# Tuning a minibinder against a Rhodobacterales histidine kinase

The target, a Rhodobacterales histidine kinase (possibly a single domain of it): MLVRDILSTKQIGKIISVATTDKISAAAELLSEMRIGAVIVRDAGNEIDGILSERDIVRALGRSGSGCLTDLVSALMTSNVKSCAPTDTTQQVMQMMSDGRFRHMPVMEDGKLVGVISIGDVVAARIKEVQFENDSMAEMLAGNI

The starting minibinder, 93 residues long: SREEIEREVMRMVREVERDFRDVLRRFPDEPDSFQDLVFRLFMRMVQNNMKGMRGEDEVDEETFEELLNDPEVDLDEEEKEEYRRLFRRWKRR

Structure prediction before any mutation:
């Protein structure tokens, strides 16, 4: 399966984002409201300035307590964002997420942000691939003529 | 293999659980509102990591007990009881 296949099953619409100058509390509220694990950070005119995840927020709470909630998104976001392409395989993306210890990737095509995929999306696709392979092998071993 | 994929997911979930544990250990006297916020984020992260394996259903009590009893997370019995209290509050909301 390709990243493109994952994107085609997700609802097409506006990419959910926050500005670099928004507060962490606003990002946390948006993550909860939209039921997503990460938001794109971008200011007007930019495709992407960074990414901010729920895990980033928990780690900040672990360093500073609730005081971090009034900090700016720019202070906590990941600004050197690893991205993938629609033509990347789900296996390649899972390996990248595992190696880099991140759980969300922006999808970039021709310099444009076309979506965001999560580890949950990738794992679901990978499990479907493995399940299909196992079912095909079981049919061979069962002697289907 | 599916077993390899599931093992990697559970490694990621344990990392999240340790992050949560470390926050609560550092700030044991914070009010319930702080503890509930951190727990809410924790539960969302667990759900997000596991949704490919378990679907989009919320973490149920059985799954939560399995996470509490994972020996690689190193929780004592007092901490487990505190986490059960947080889970019960979270379920009511």
């Amino acid at each position: 399966m390709l990243v493109r296949d994952i994107l085609s099953t997700k609802q097409i619409g506006k990419i959910i984002s926050v500005a670099t100058t928004d507060k962490i509390s606003a990002a946390a509220e948006l993550l909860s409201e939209m039921r997503i694990g990460a938001v794109i950070v971008r200011d007007a005119g930019n495709e992407i300035d960074g990414i901010l995840s729920e895990r980033d927020i928990v780690r900040a709470l672990g360093r500073s307590g609730s005081g971090c909630l009034t900090d700016l998104v720019s202070a906590l976001m990941t600004s050197n964002v690893k991205s993938c392409a629609p033509t990347d395989t789900t296996q390649q993306v899972m390996q990248m997420m595992s190696d880099g210890r991140f759980r969300h990737m922006p999808v970039m095509e021709d310099g444009k942000l076309v979506g965001v995929i999560s580890i949950g999306d990738v794992v679901a696709a990978r499990i479907k691939e493995v399940q299909f392979e196992n079912d095909s092998m079981a049919e061979m071993l069962a002697g289907n003529i | 293999s599916r077993e390899e994929i599931e093992r990697e997911v559970m490694r990621m979930v344990r990392e999240v659980e340790r992050d949560f544990r470390d926050v609560l250990r550092r700030f044991p006297d914070e009010p319930d509102s702080f503890q509930d916020l951190v727990f809410r984020l924790f539960m969302r992260m667990v759900q997000n990591n596991m949704k490919g394996m378990r679907g989009e259903d919320e973490v149920d009590e059985e799954t939560f007990e399995e996470l509490l009893n994972d020996p690689e997370v190193d929780l004592d019995e007092e901490e487990k009881e505190e986490y059960r209290r947080l889970f019960r509050r979270w379920k009511r909301r």

The site is mostly helical. One target helix presents Glu54, Arg55, Val58 and Arg59, then runs through Gly62 toward Gly65 and Ser66. Other target patches include Ala28 to Ile36, Arg103 in a loop, and Ser118 to Ile127. The binder meets them mainly with its first two helices and the connecting loop.

All structures and outcomes here come from computational prediction and assessment of the interface, not from measurement. Each design is compared with the template, meaning the best sequence so far.

## 1. N49L

N49L is predicted to weaken binding, so the starting sequence remains the template. Asn49, on binder helix 2, hydrogen-bonds to target Arg103, whereas leucine finds no stable partner. The backbone hydrogen bond between binder Met12 and Arg103 also goes, as does the salt bridge from binder Glu15 to target Arg55, suggesting a wider disturbance of this polar patch.

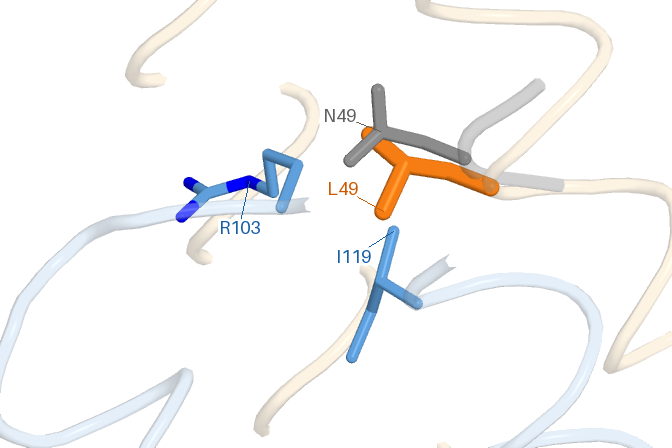
N49L beside target Arg103 and Ile119, with the old side chain gray, the new one orange and target residues blue. These views use one predicted model apiece and draw its polar contacts as dashes; a bond that most other predictions lack is treated as absent in the text.

## 2. I5V/F34L/R44K

I5V/F34L/R44K scores far below the template and is dropped. Before substitution, Ile5 on helix 1 rests against target Met94, Arg126 and Ile127. On helix 2, Phe34 covers target Gly65 and Ser66, and Arg44 forms a salt bridge with target Glu54. The variant cannot be placed reliably on the target, and no single substitution can be blamed.

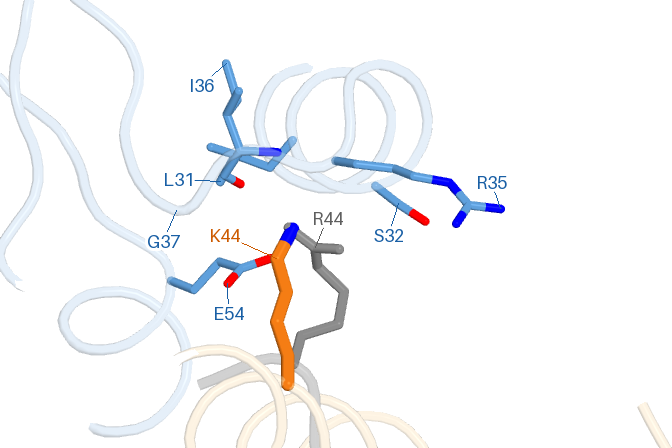
R44K overlaid on the template's pose, near target Arg35, Ile36 and Glu54.

## 3. V38A

The calculation strongly disfavors V38A, and valine stays. Val38 on helix 2 only grazes target Leu61, so its contacts do not explain the size of the loss. With no dependable binding geometry for the variant, one can only guess that valine's extra methyl groups support the packing around that helix.

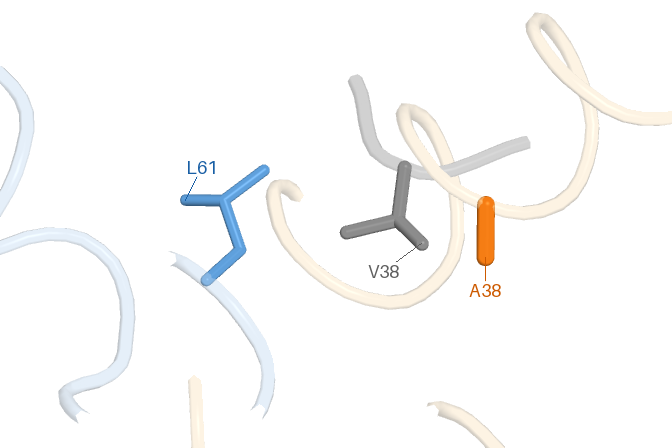
V38A superimposed on the template's pose, next to target Leu61.

## 4. F27H/F34V/M45S

F27H/F34V/M45S is predicted to strengthen binding greatly and becomes the template. In the binder loop, Phe27 simply lies against target Gly62 and Gly65. His27 keeps that contact and adds hydrogen bonds to the backbone of target Leu61, Gly62 and Gly65, which a phenyl ring cannot offer.

On helix 2, the smaller Val34 still touches target Ser66. Ser45 gives up methionine's packing against target Arg55 and Val58 but hydrogen-bonds to Glu54. Binder Glu30 also gains a bond to the Ser66 backbone, while binder Arg44 loses its salt bridge. Better polar matching plausibly drives the gain, though the three substitutions share the credit.

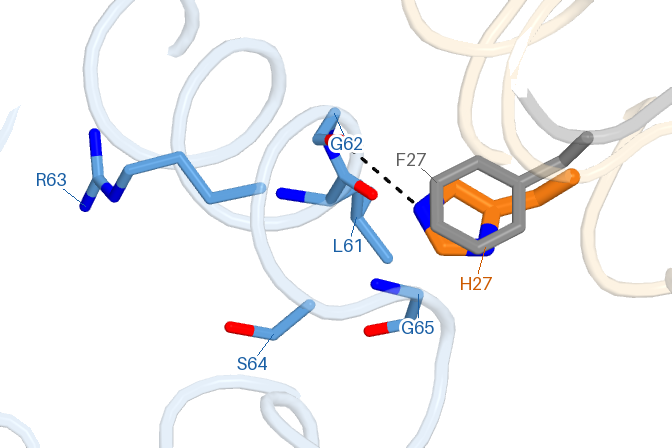
F27H with the target stretch from Leu61 to Gly65.

## 5. R44N

R44N scores above the template and is carried forward. By now Arg44 on helix 2 sits against target Arg35, putting two positive charges together. The shorter, neutral asparagine instead contacts and hydrogen-bonds to target Glu54. Relief of repulsion and the new bond probably both help.

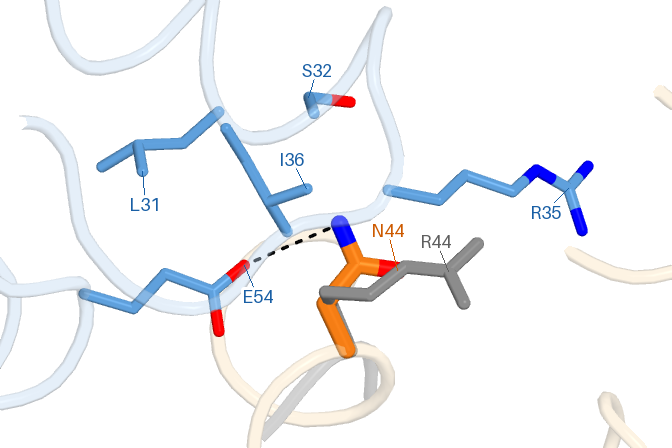
R44N among target Ser32, Arg35, Ile36 and Glu54.

## 6. E30R

E30R is predicted to be very damaging and is discarded. Glu30, in the binder loop, nestles against target Ser66 and hydrogen-bonds to both its backbone and its side chain. Arginine makes no lasting target contact. A carboxylate can accept bonds from a backbone NH and a hydroxyl, so the likely problem is replacing an acceptor with a donor.

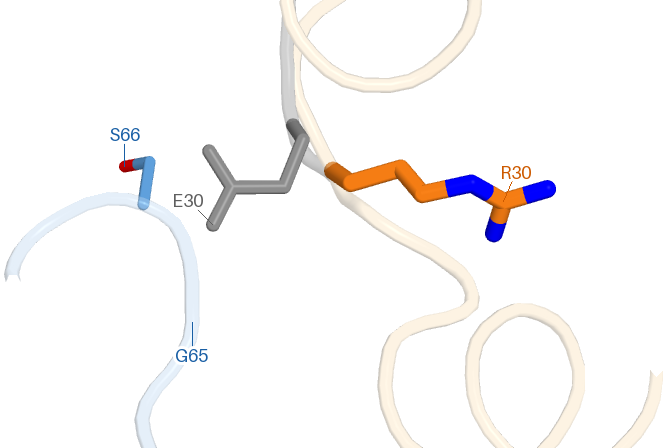
E30R alongside target Gly65 and Ser66.

## 7. D19Q/R26H/E30S

Predicted binding is much weaker with D19Q/R26H/E30S, so the template stands. On its helix 1, Asp19 forms a salt bridge with target Arg55, and Arg26 brushes target Gly62 and Arg63; loop residue Glu30 holds target Ser66. The variant has no trustworthy placement. Removing both carboxylates is a reasonable suspect, but the individual effects cannot be separated.

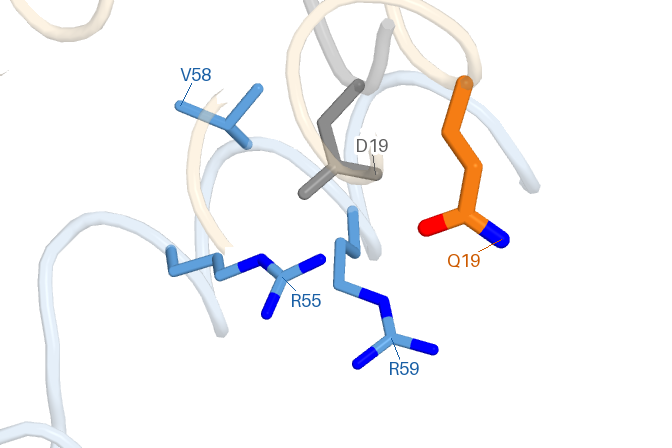
D19Q laid onto the template's pose, with target Arg55, Val58 and Arg59.

## 8. L41R

L41R is heavily disfavored by the calculation and is not kept. Leu41 on helix 2 sits among target Ala28, Glu54, Ile57 and Val58. Arginine adds a salt bridge to Glu54 and hydrogen bonds to target Ser32 and the Ala28 backbone, yet loses Val58, while binder Glu30 loses its bonds to target Ser66. Placing a charge in this largely nonpolar patch may cost more than the new bonds repay.

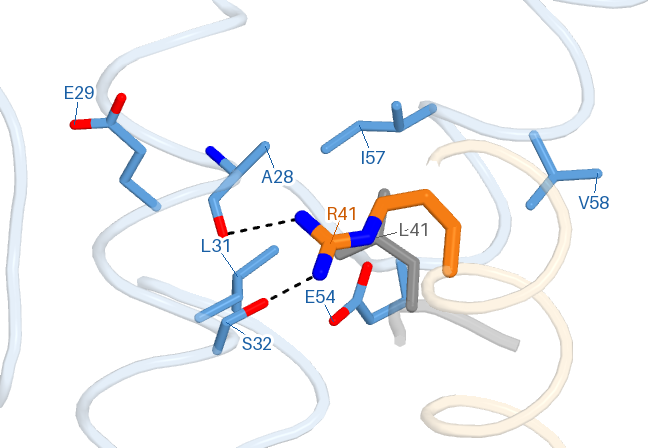
L41R surrounded by target Ala28, Ser32, Glu54, Ile57 and Val58.

## 9. D19T

D19T scores far below the template, leaving aspartate in place. Asp19 on helix 1 lies against target Arg55 and Arg59, pairing its charge with Arg55. Threonine touches target Val58 instead. This single substitution suggests that a negative charge near those arginines is worth more than a small nonpolar contact.

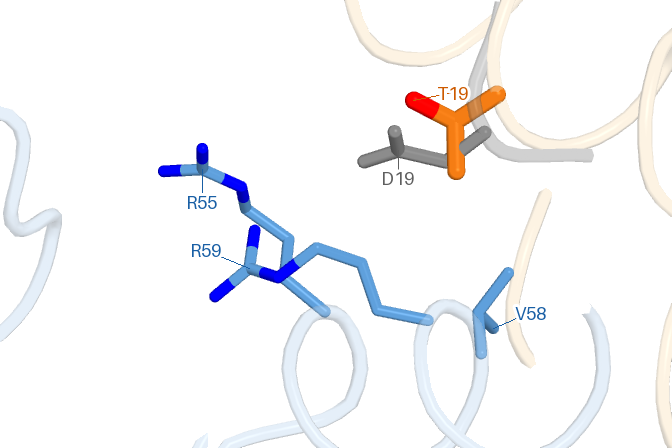
D19T facing target Arg55, Val58 and Arg59.

## 10. L41P/N44K/N48S

L41P/N44K/N48S is predicted to weaken binding sharply and is set aside. All three lie on helix 2. Pro41 loses leucine's contacts with target Ala28 and Ile57, Lys44 gains a salt bridge to target Glu54, and Ser48, like asparagine, hardly reaches target Gly120. Proline lacks the backbone NH a helix needs, making it a plausible culprit, although it is not tested alone.

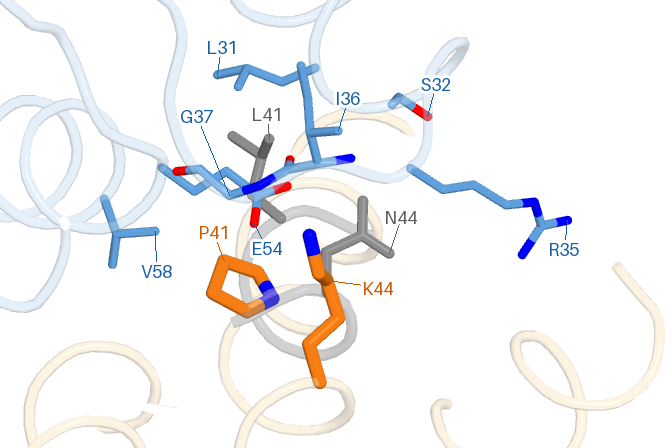
N44K and L41P near target Ile36, Glu54 and Val58.

## 11. S45W

The calculation strongly disfavors S45W, so serine remains. Ser45 on helix 2 has a backbone hydrogen bond with target Glu54, whereas tryptophan makes only glancing contact there. The bond between binder Met12 and target Arg103 also disappears. The bulky indole may keep the helix from seating closely.

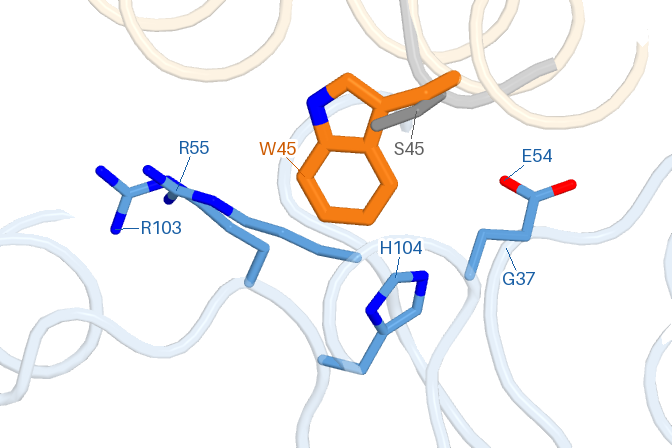
S45W with target Glu54, Arg55, Arg103 and His104.

## 12. R40S

R40S is predicted to be tolerated, with no clear gain, and the template keeps arginine. Arg40 on helix 2 forms a salt bridge with target Glu29 and a hydrogen bond with target Ser32. Serine retains only the latter, so this salt bridge appears dispensable.

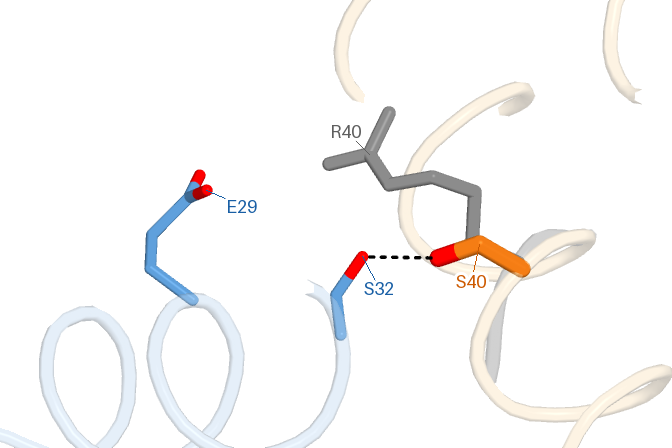
R40S opposite target Glu29 and Ser32.

## 13. E58Q

E58Q scores about level with the template and is not adopted. Glu58, in a binder loop, pairs with target Arg35, while neutral glutamine scarcely touches it. An ion pair from a flexible loop may contribute little once competition from water is counted.

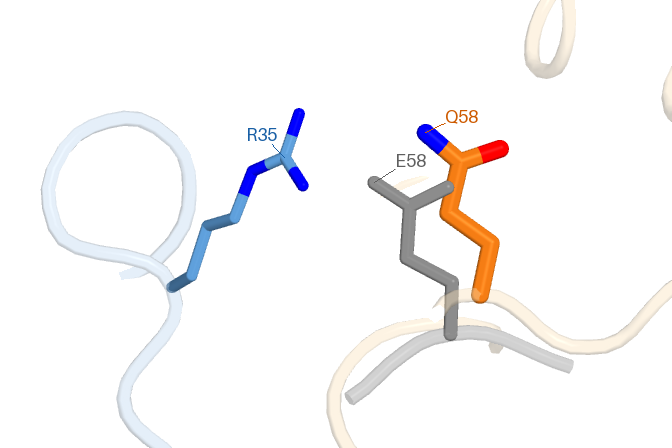
E58Q next to target Arg35.

## 14. N48D

N48D is predicted to be advantageous and joins the template. Asn48 on helix 2 only skims target Gly120. Aspartate, nearly the same shape, hydrogen-bonds to target Ser118 and the Gly120 backbone. Carboxylates suit the free NH groups at the start of a helix, which may explain why the substitution pays despite the nearby negative charge of target Asp121.

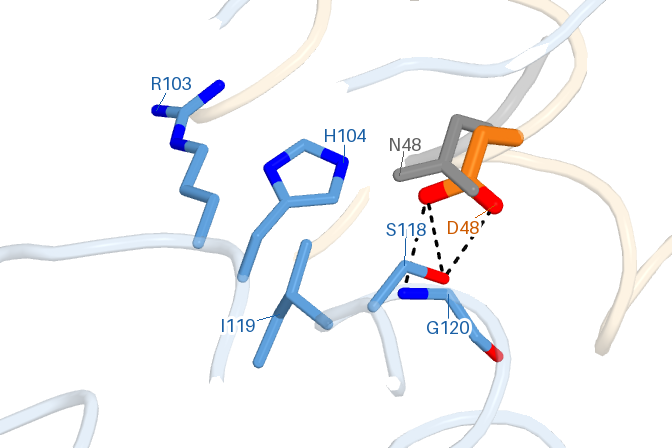
N48D beside target Ser118, Ile119 and Gly120.

## 15. R2Y

R2Y leaves predicted binding essentially unchanged, and the template stays. Arg2, at the start of helix 1, has marginal contact with target Ile127, Val130 and Gln131. Tyrosine settles against Ile127, but extra packing at this edge apparently adds little.

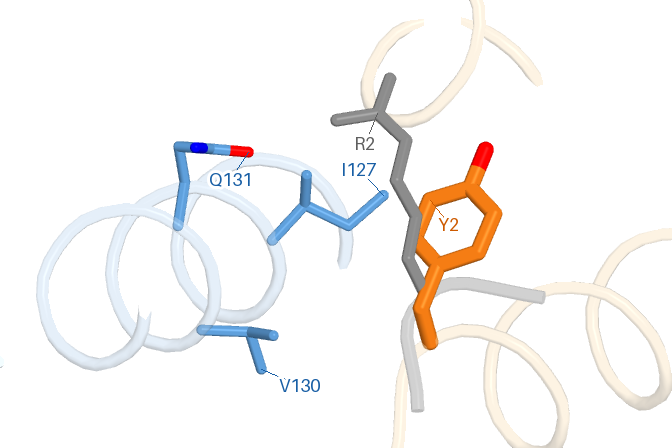
R2Y near target Ile127, Val130 and Gln131.

## 16. R2Y/L41F/N49L

R2Y/L41F/N49L is predicted to be tolerated without a gain and is not carried forward. Tyr2 again meets target Ile127. Phe41 keeps leucine's partners and adds target Ala28, Leu31 and Ser32, although polar contacts from binder Met12, Arg40 and Ser45 are lost.

Position 49 only brushes target Arg103 with either residue. Unlike in design 1, Asn49 has no hydrogen bond to lose, so leucine may cost less here. Gains and losses could also be cancelling.

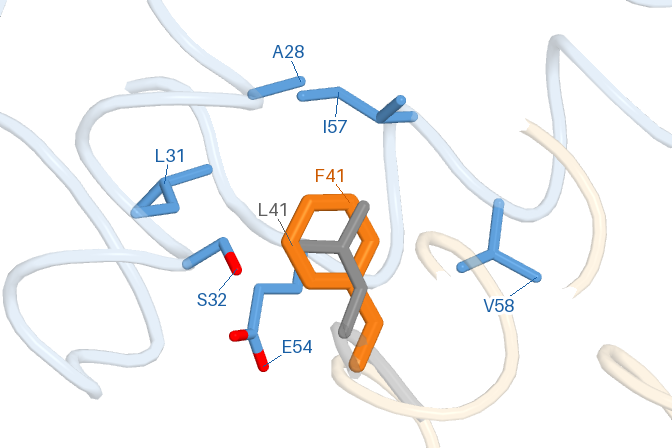
L41F among target Ala28, Leu31, Ser32, Glu54, Ile57 and Val58.

## What this target wants

The best overall is design 14, which carries F27H/F34V/R44N/M45S/N48D. It scores far above the start, and its interface is predicted with confidence.

Its sequence: SREEIEREVMRMVREVERDFRDVLRRHPDEPDSVQDLVFRLFMNSVQDNMKGMRGEDEVDEETFEELLNDPEVDLDEEEKEEYRRLFRRWKRR

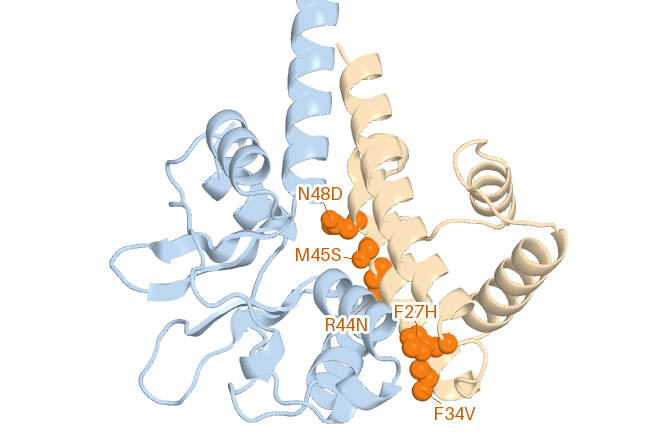
The whole final complex, with the target pale blue, the binder pale orange and side chains that differ from the start as orange spheres.

The predictions favor nonpolar packing framed by well-matched polar groups. Binder Ile5, Val9 and Met12 cover target Ile127, Val123 and Ile119, while binder Val23, Val38 and Leu41 gather around target Val58. Position 38 prefers valine to alanine, and position 41 prefers a hydrophobic residue, with phenylalanine tolerated in one combination.

Carboxylates are favored at binder 19 for target Arg55, at 30 for target Ser66, and at 48 for target Ser118 and Gly120. Target Glu54 is best served by small, neutral hydrogen-bonding partners, binder Asn44 and Ser45. Binder His27 suits the target backbone around Gly62, though its benefit is seen only together with Val34 and Ser45.

The calculations argue against threonine at binder 19, arginine at 30 or 41, tryptophan at 45, and probably proline within helix 2. They are largely indifferent to the substitutions tried at 2, 40 and 58, so an added contact or salt bridge does not by itself imply stronger predicted binding.